# A nanobody interface with an Escherichia coli autotransporter

The starting design was a nanobody seated against the strands and adjoining loops of an E. coli autotransporter. All structures and binding effects described here are computed predictions and may be mistaken.

Target: MATALYSPIALASTVEYGETVDGVVLEKDIQLVYGTANNTKINPGGEQHIKEFGVSSNTEIKGGYQYIEMNGTAEYSVLNDGYQIVQMGGAANQTTLNNGVLQVYGAANDPTIKGGRLIVEKDGITVLAAIEKGGLLEVKEGD

Starting binder: EVQLVESGGGLVQAGGSLRLSCVASGIIDDDALLGWYRQPPGNERDWVATILYDSTDYADSVKGRFTVSRDNAKNTLYLQMNSLEPEDTATYYCWDPINEIWGQGTLVTVSS

Computed backbone of the complex, before any changes:
């Protein structure tokens, strides 16, 4: 895993292809995931960017955001506050949304929406969404 | 290429207010994740606020005092800062983290 400056305001570390990290806590820093990141916790101000072919599992989002790029995948994320953003070609599988916003340009498969907002953007797809009392699903019109 | 330009910084006494503006050279759509960060002199950078559509989120240190908003007709993001404290002294940046675009910053100095 390598650490580098990503922006003028945050340090980034990189999970390289073929590498696995476990239990990282993000609190004003950025994790770039080309490999595999397990059990990451994203606190307010933290960022996880799942790059092409990158995989995260069991990420807890307590603020900040998880951004899933084309061909990136997040499995079993729990969104308690903040944002999960799924770009075109990216996938979020079995996300539990308790609060915050899940924004989908790509695919959200089997999400459980207990609160907060699931927003399906133009051309975004959600499959087998389980929407419980307190959750909101918004679908943006596609032309 | 979209550019972001911050303005509205200055010197203010504790308890005062300022409104920062961030003008984009291109169109800012509601589906863009945008926000504000700050860097106090000689210290780590801090996240301040984020907006996506009409959903907003704030760092605990500014909650209740700062308000982020946008005016899409003007391609402008705002940060209303009330009840300013000396620890709010920092260079403030507007930020589009998805597209990795940020401004050059505007300095806010809060004197006691």
């Amino acid at each position: 895993m390598a650490t580098a400056l990503y922006s003028p305001i945050a340090l980034a570390s990189t999970v390289e292809y073929g590498e696995t990290v476990d239990g990282v806590v993000l609190e004003k820093d950025i994790q770039l995931v080309y490999g595999t990141a397990n059990n990451t916790k994203i606190n307010p101000g933290g960022e996880q960017h799942i790059k092409e072919f990158g995989v995260s599992s069991n990420t807890e989002i307590k603020g900040g955001y998880q951004y899933i790029e084309m061909n990136g995948t997040a499995e079993y994320s729990v969104l308690n506050d903040g944002y999960q953003i799924v770009q075109m070609g990216g996938a979020a599988n079995q996300t539990t949304l308790n609060n915050g916003v899940l924004q989908v340009y790509g695919a959200a498969n089997d999400p459980t929406i207990k609160g907060g907002r699931l927003i399906v953007e133009k051309d975004g797809i959600t499959v087998l969404a389980a929407i419980e009392k307190g959750g909101l699903l918004e679908v943006k019109e596609g032309d | 290429e979209v550019q972001l330009v911050e303005s509205g910084g200055g010197l203010v006494q504790a308890g005062g207010s300022l409104r920062l503006s961030c003008v984009a050279s291109g169109i800012i759509d509601d589906d863009a994740l945008l926000g504000w960060y700050r860097q106090p002199p000689g210290n780590e950078r801090d996240w301040v606020a984020t907006i996506l559509y009409d959903s907003t989120d704030y760092a605990d240190s500014v909650k209740g005092r700062f308000t982020v908003s946008r005016d899409n007709a003007k391609n402008t993001l705002y940060l209303q800062m009330n009840s300013l404290e000396p620890e709010d002294t920092a260079t403030y940046y507007c930020w589009d983290p998805i597209n990795e675009i940020w401004g050059q910053g505007t300095l806010v100095t809060v004197s006691s």

Numbering is sequential along each chain and follows no antibody scheme. Binder L33, T50 and L52 covered a patch formed by target Y65, Y83, I85, V101 and Q103, while binder P97 and I98 lay against target Y65, with I98 also reaching target Y67. Binder Y53 met target I119, E121 and K140, and the framework added a salt bridge from D46 to target K28. Binder D31 and D57 sat near like charges, target E121 and D81 respectively.

## CDR2 and the central tyrosines

Where D54S/D57G/P97M was made, predicted affinity fell sharply. The candidate could not be placed reliably, so its contacts were unknown. The replacements removed the acid that paired with target R117, made CDR2 more flexible and exchanged a rigid proline beside target Y65, any of which could have contributed.

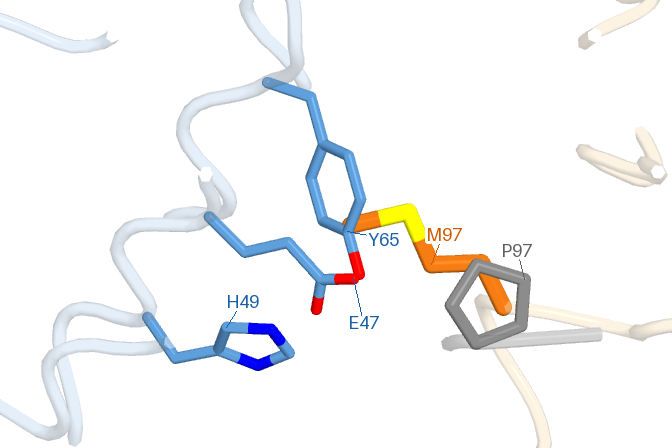
P97M laid onto the earlier pose near target E47, H49 and Y65, with the old side chain gray, the new one orange and target residues blue. Here and below, any dashes link polar atoms that lie close in one sampled model; a bond that most other predictions lack is treated as absent in the text.

For L52F/P97Q/I98A, the prediction was much weaker binding than that of the incumbent, still the starting design. No dependable pose emerged. Phenylalanine may have crowded the leucine's site on target Y83, V101 and Q103, while the CDR3 replacements offered less nonpolar surface to target Y65 and Y67.

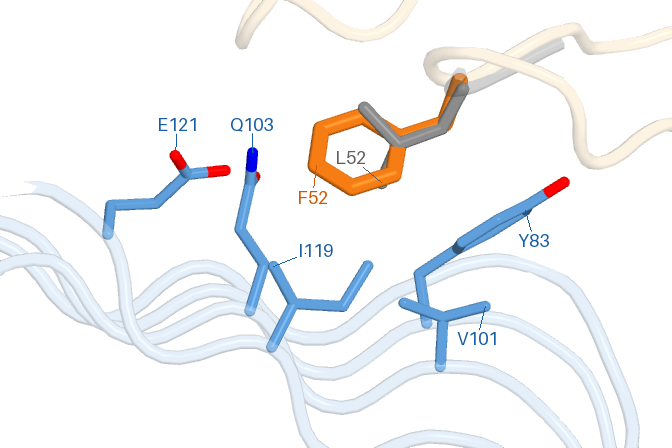
L52F laid onto the earlier pose near target Y83, V101 and Q103.

Of the incumbent and the L33S/L52F/Y53F candidate, the incumbent was by far the better predicted binder. The candidate's position was uncertain. Serine shortened a side chain that had covered target Y65, Y83 and I85, position 52 grew bulkier, and F53 lacked the hydroxyl suited to bonding with target E121.

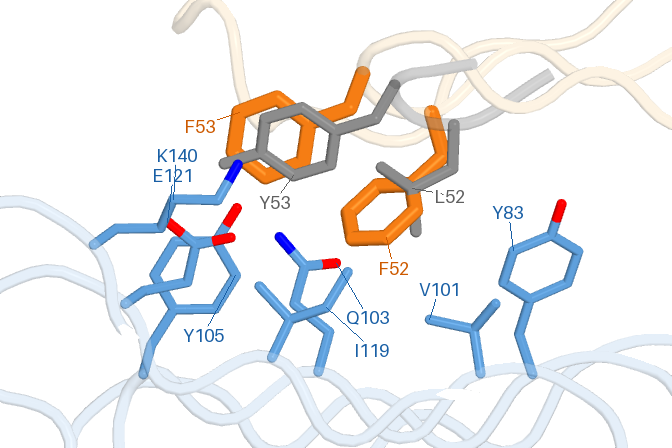
Y53F and L52F with target Y83, V101, I119 and E121.

## CDR1 and the charged margins

With D31Y/D57Q/W95N, predicted affinity climbed, and this candidate became the incumbent. Y31 kept the backbone hydrogen bond to target Q103, gave up target Y105, lay against target I119, E121 and K140, and hydrogen-bonded to target E138. Q57 settled against target G63 and Y83 and bonded to the backbone of target G64. N95 lost the tryptophan's contacts with target S7 and I9, and binder S55 lost its bond to target R117. Removing acids from acidic surroundings plausibly helped, although no replacement was tested alone.

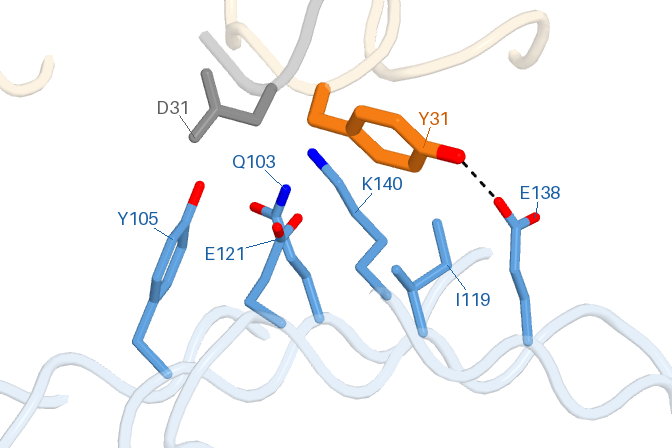
D31Y with target Q103, Y105, E121, E138 and K140.

Y53H/I98T was predicted to weaken binding relative to the incumbent. H53 stayed against target I119 and hydrogen-bonded to target R117, while T98 traded the isoleucine's packing against target Y65 and Y67 for a hydrogen bond to the latter. The new bonds apparently did not repay the lost nonpolar contact. Binder E100 also came near the like charge of target E69.

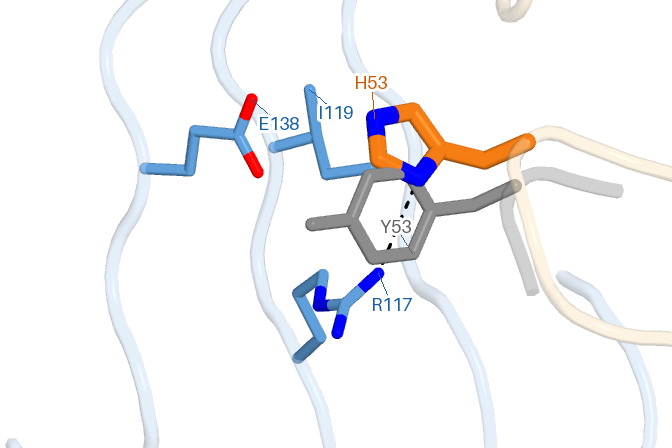
Y53H with target R117, I119 and E138.

Between the incumbent and Y31K/T50I, the better modelled binder was the candidate, which was carried forward. K31 kept the backbone bond to target Q103 and the contact with target E121, but shed the tyrosine's other partners, and binder Y53 regained target K140. I50 met target Y83, as threonine had. Lysine may suit the nearby acid, although no salt bridge appeared, and isoleucine may cover the aromatic ring better.

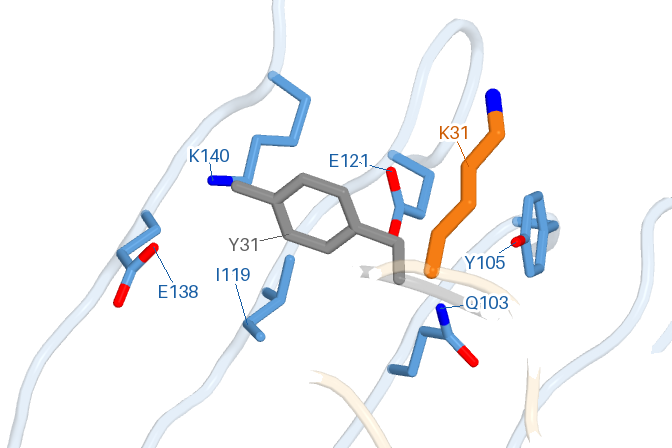
Y31K with target Q103, I119, E121 and K140.

When K31D/I50T/Q57E was introduced, computed affinity dropped. D31 recovered a hydrogen bond to target Y105 but again put negative charge beside target E121. T50 still touched target Y83, and E57 kept the bond to target G64 while exchanging contact with target Y83 for P44. Charge repulsion and poorer coverage of that tyrosine were both plausible costs.

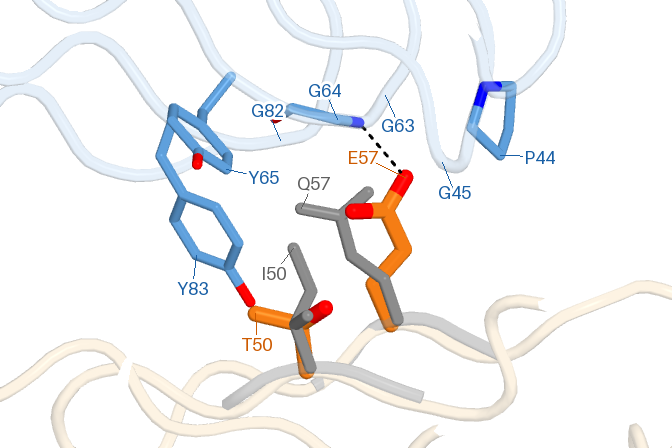
Q57E and I50T with target P44, G63, G64 and Y83.

## The patch around target Y83

The prediction for K31R/L52Y was a large loss of binding, and the model found no trustworthy arrangement. Arginine preserved the positive charge, so suspicion fell more on tyrosine, which is larger and more polar than the leucine that had fitted among target Y83, I85, V101 and Q103. The two effects were not separated.

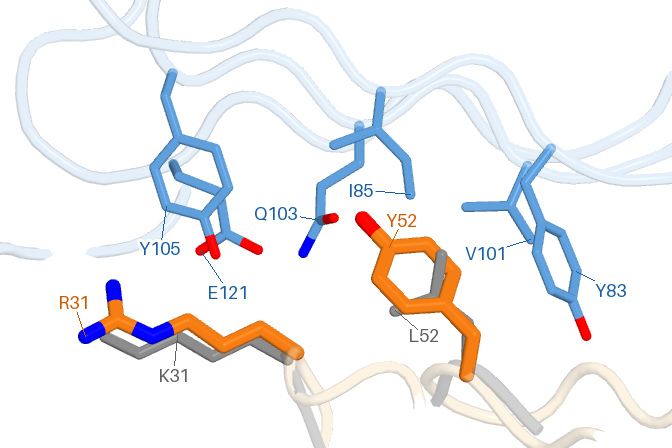
L52Y and K31R laid onto the earlier pose near target Y83, I85, Q103 and E121.

Of the incumbent and S55G/Q57F, the incumbent was expected to bind far better. The candidate's contacts could not be assigned. Glycine removed a side chain that had rested on target Y83, and a phenyl ring could not reproduce glutamine's hydrogen bonding at the backbone of target G64.

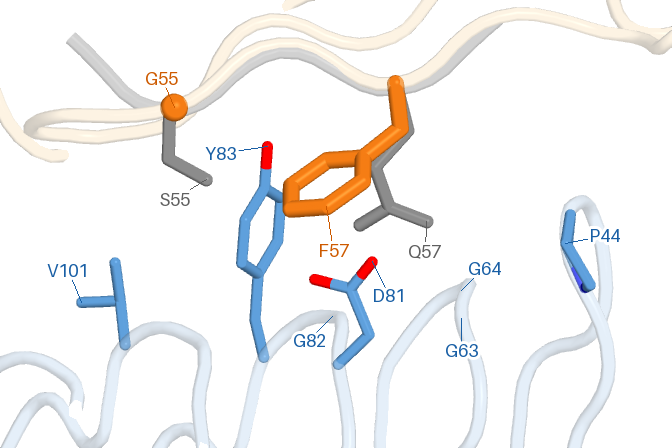
Q57F and S55G laid onto the earlier pose near target G63, G64 and Y83.

Where L33N/L52I/A59D was made, modelled affinity fell steeply, and the binding geometry was unresolved. Asparagine put a polar amide where leucine had met target Y65 and Y83, and isoleucine moved the branch point of the central side chain at 52. Binder A59 had only grazed target K28, and any attraction offered by aspartate there did not rescue the combination.

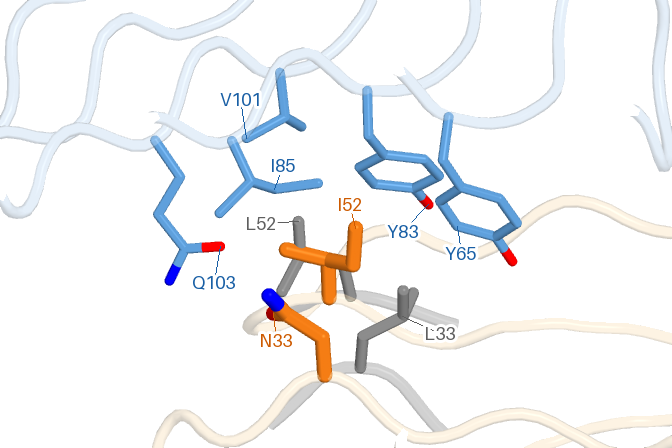
L52I and L33N with target Y65, Y83, I85 and V101.

## The edge around target I119 and E121

For I50T/L52F/Y53E, binding was computed to be much weaker than the incumbent's. The binder shifted, with T50 and F52 leaving target Y83 for Y65. E53 lost the tyrosine's contacts with target I119 and K140 and bonded to target Q103 and Y105, close to the like charge of target E121. Binder L33 also lost target Y83, and K31 lost its backbone bond to target Q103, suggesting a broadly disrupted fit.

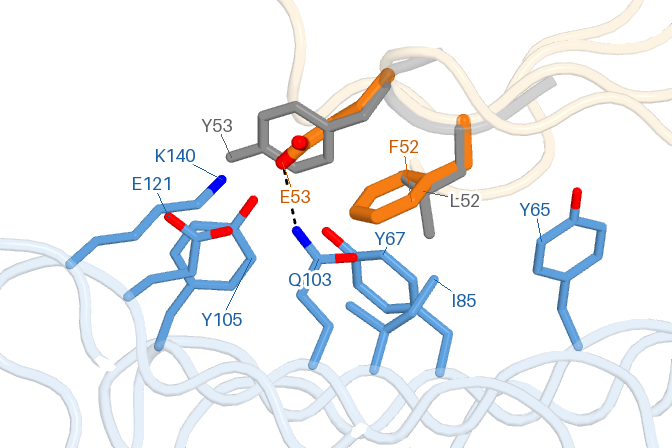
L52F and Y53E with target Y65, Q103, Y105 and E121, the old binder laid onto the new pose.

Between the incumbent and K31D/Y53D/Q57T, the prediction strongly favored the incumbent. D31 and D53 formed salt bridges with target K140 and R117, but also lay near target E121 and E138, respectively. The aromatic contact with target I119 disappeared, and T57 bonded to target Y83 in place of G64. On this edge of mixed charge, new salt bridges were apparently not enough to offset the losses.

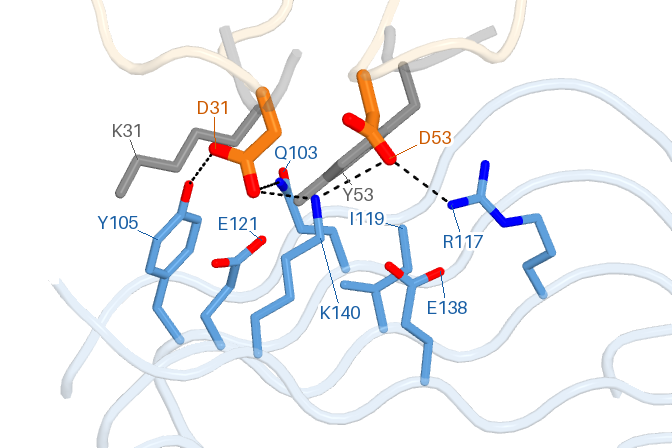
Y53D and K31D with target R117, E121, E138 and K140.

With K31F/Y53F, predicted affinity declined. F31 kept the backbone bond to target Q103 and lay against target E121 and K140. F53 contacted target R117 and I119 but lost target K140 and the hydrogen bond to target E121. Purely nonpolar rings may match this charged surface less well than an amine and a hydroxyl.

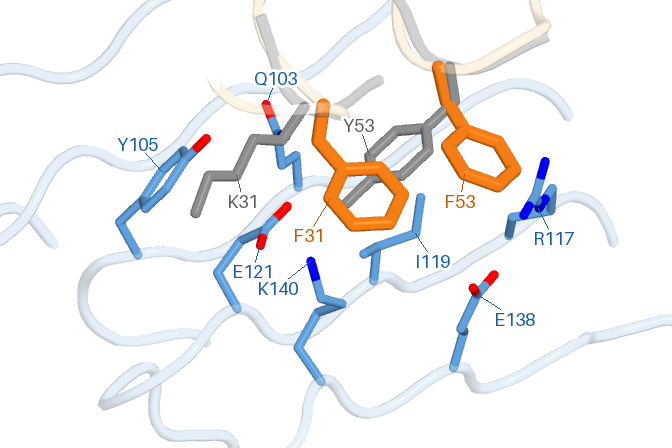
Y53F and K31F with target R117, I119, E121 and K140.

Y53G/D54Q/P97I was predicted to weaken binding greatly, and it yielded no credible complex. Glycine deleted the side chain that had spanned target I119, E121 and K140. Binder D54 had only brushed target R117, and binder P97 target E47 and Y65, but replacing them could also have altered loop shape.

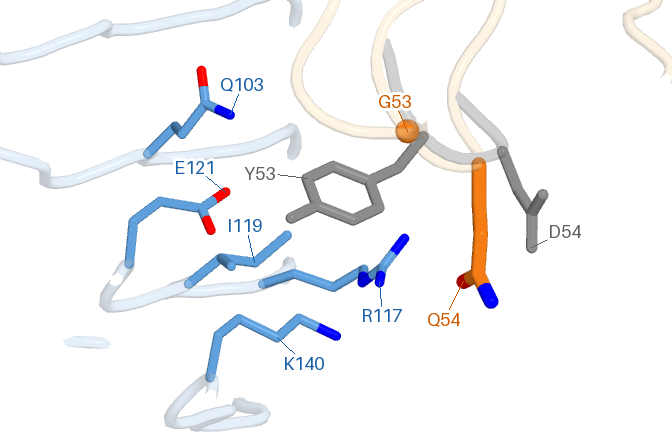
Y53G and D54Q laid onto the earlier pose near target R117, I119, E121 and K140.

Of the incumbent and L52P/Y53D, the incumbent was the better computed binder by a wide margin. The candidate had no well-defined placement. Proline restricts the backbone and lacks an amide hydrogen, so it may have disturbed both the leucine's packing site and its backbone bond to target Y83. Aspartate also replaced a ring with an acid near target E121.

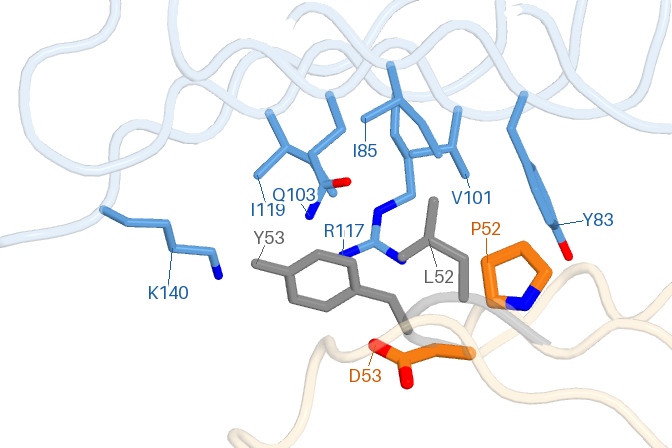
L52P and Y53D laid onto the earlier pose near target Y83, V101, I119 and K140.

## Target Y65, Y83 and the adjoining glycine loop

Where I50L/T56F was made, predicted affinity was essentially preserved, and the incumbent was retained. L50 kept contact with target Y83 and also reached target Y65, while F56, like the threonine before it, only skimmed target Y83. Position 50 appeared to accept either aliphatic side chain, and the ring at 56 found little to engage.

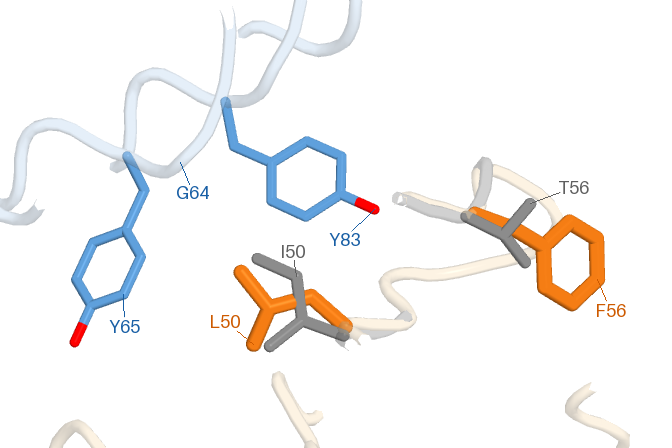
I50L and T56F with target G64, Y65 and Y83.

For K31N/Q57T, modelled binding was far weaker than the incumbent's. N31 held the backbone bond to target Q103 but lost contact with target E121. T57 still touched target Y83 but no longer reached target G63 or G64. Both side chains were probably too short for their former partners, although these modest contact changes only partly explained so large a loss.

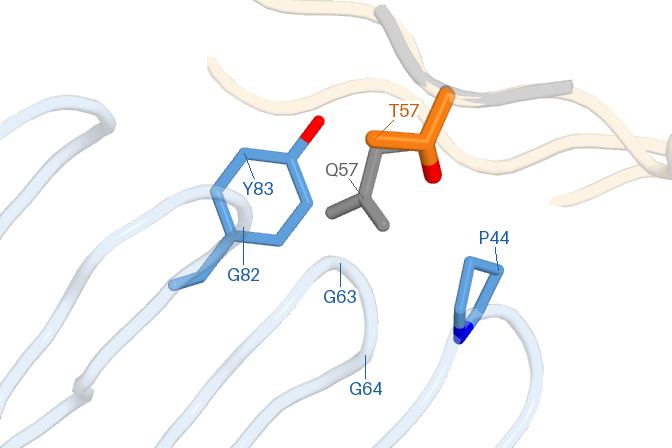
Q57T with target G63, G64 and Y83.

Between the incumbent and L33I/I51V, the incumbent was predicted to bind far better. Although both replacements were conservative, the candidate could not be positioned with any certainty. Binder L33 had rested on target Y65 and Y83, whereas I51 had little contact with the target. Altered branching at 33 or looser internal support for CDR2 was possible, but the contacts did not settle the cause.

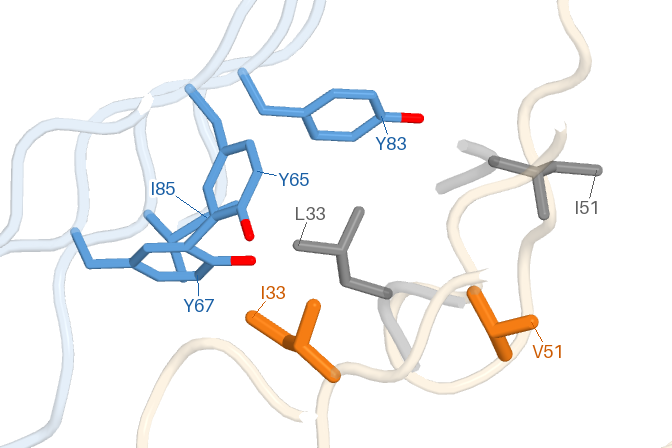
L33I and I51V with target Y65, Y67, Y83 and I85.

## The whole interface

The best design carried D31K/T50I/D57Q/W95N. It had a confidently modelled interface and was predicted to bind far better than the starting design.

Final binder: EVQLVESGGGLVQAGGSLRLSCVASGIIDDKALLGWYRQPPGNERDWVAIILYDSTQYADSVKGRFTVSRDNAKNTLYLQMNSLEPEDTATYYCNDPINEIWGQGTLVTVSS

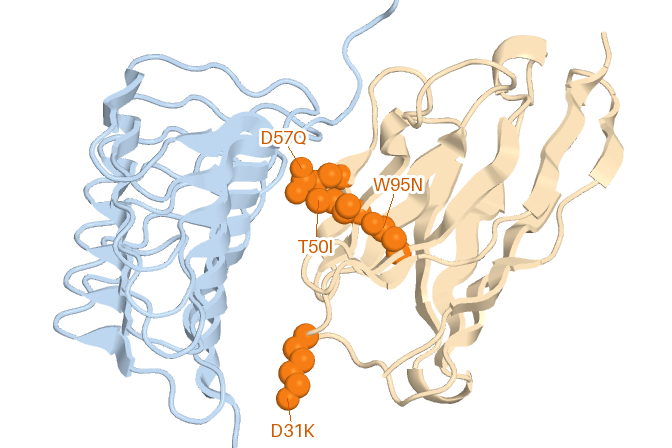
The final complex, with the target pale blue, the binder pale orange and side chains that differ from the start as orange spheres.

The predictions favor aliphatic side chains over target Y83 and its neighbors: leucine at binder positions 33 and 52, and isoleucine or leucine at 50. Around that center, they favor glutamine at 57 to reach the backbone of target G64, tyrosine at 53 to combine contact with target I119 and a hydrogen bond to target E121, and lysine at 31 beside the same acid, with its backbone bonded to target Q103. Binder S55 and I98 add contacts with target Y83 and Y67, respectively. Framework Y37, D46 and W47 complete the interface but were never varied.

The predictions disfavor acids at binder positions 31, 53 and 57, even where salt bridges form, and short or aromatic side chains at 57. Every candidate that replaced L33 or L52 was predicted to bind far worse, even with isoleucine, which suggests that shape matters there as well as hydrophobicity. Because replacements were always made in combination, these preferences for individual positions remain inferences.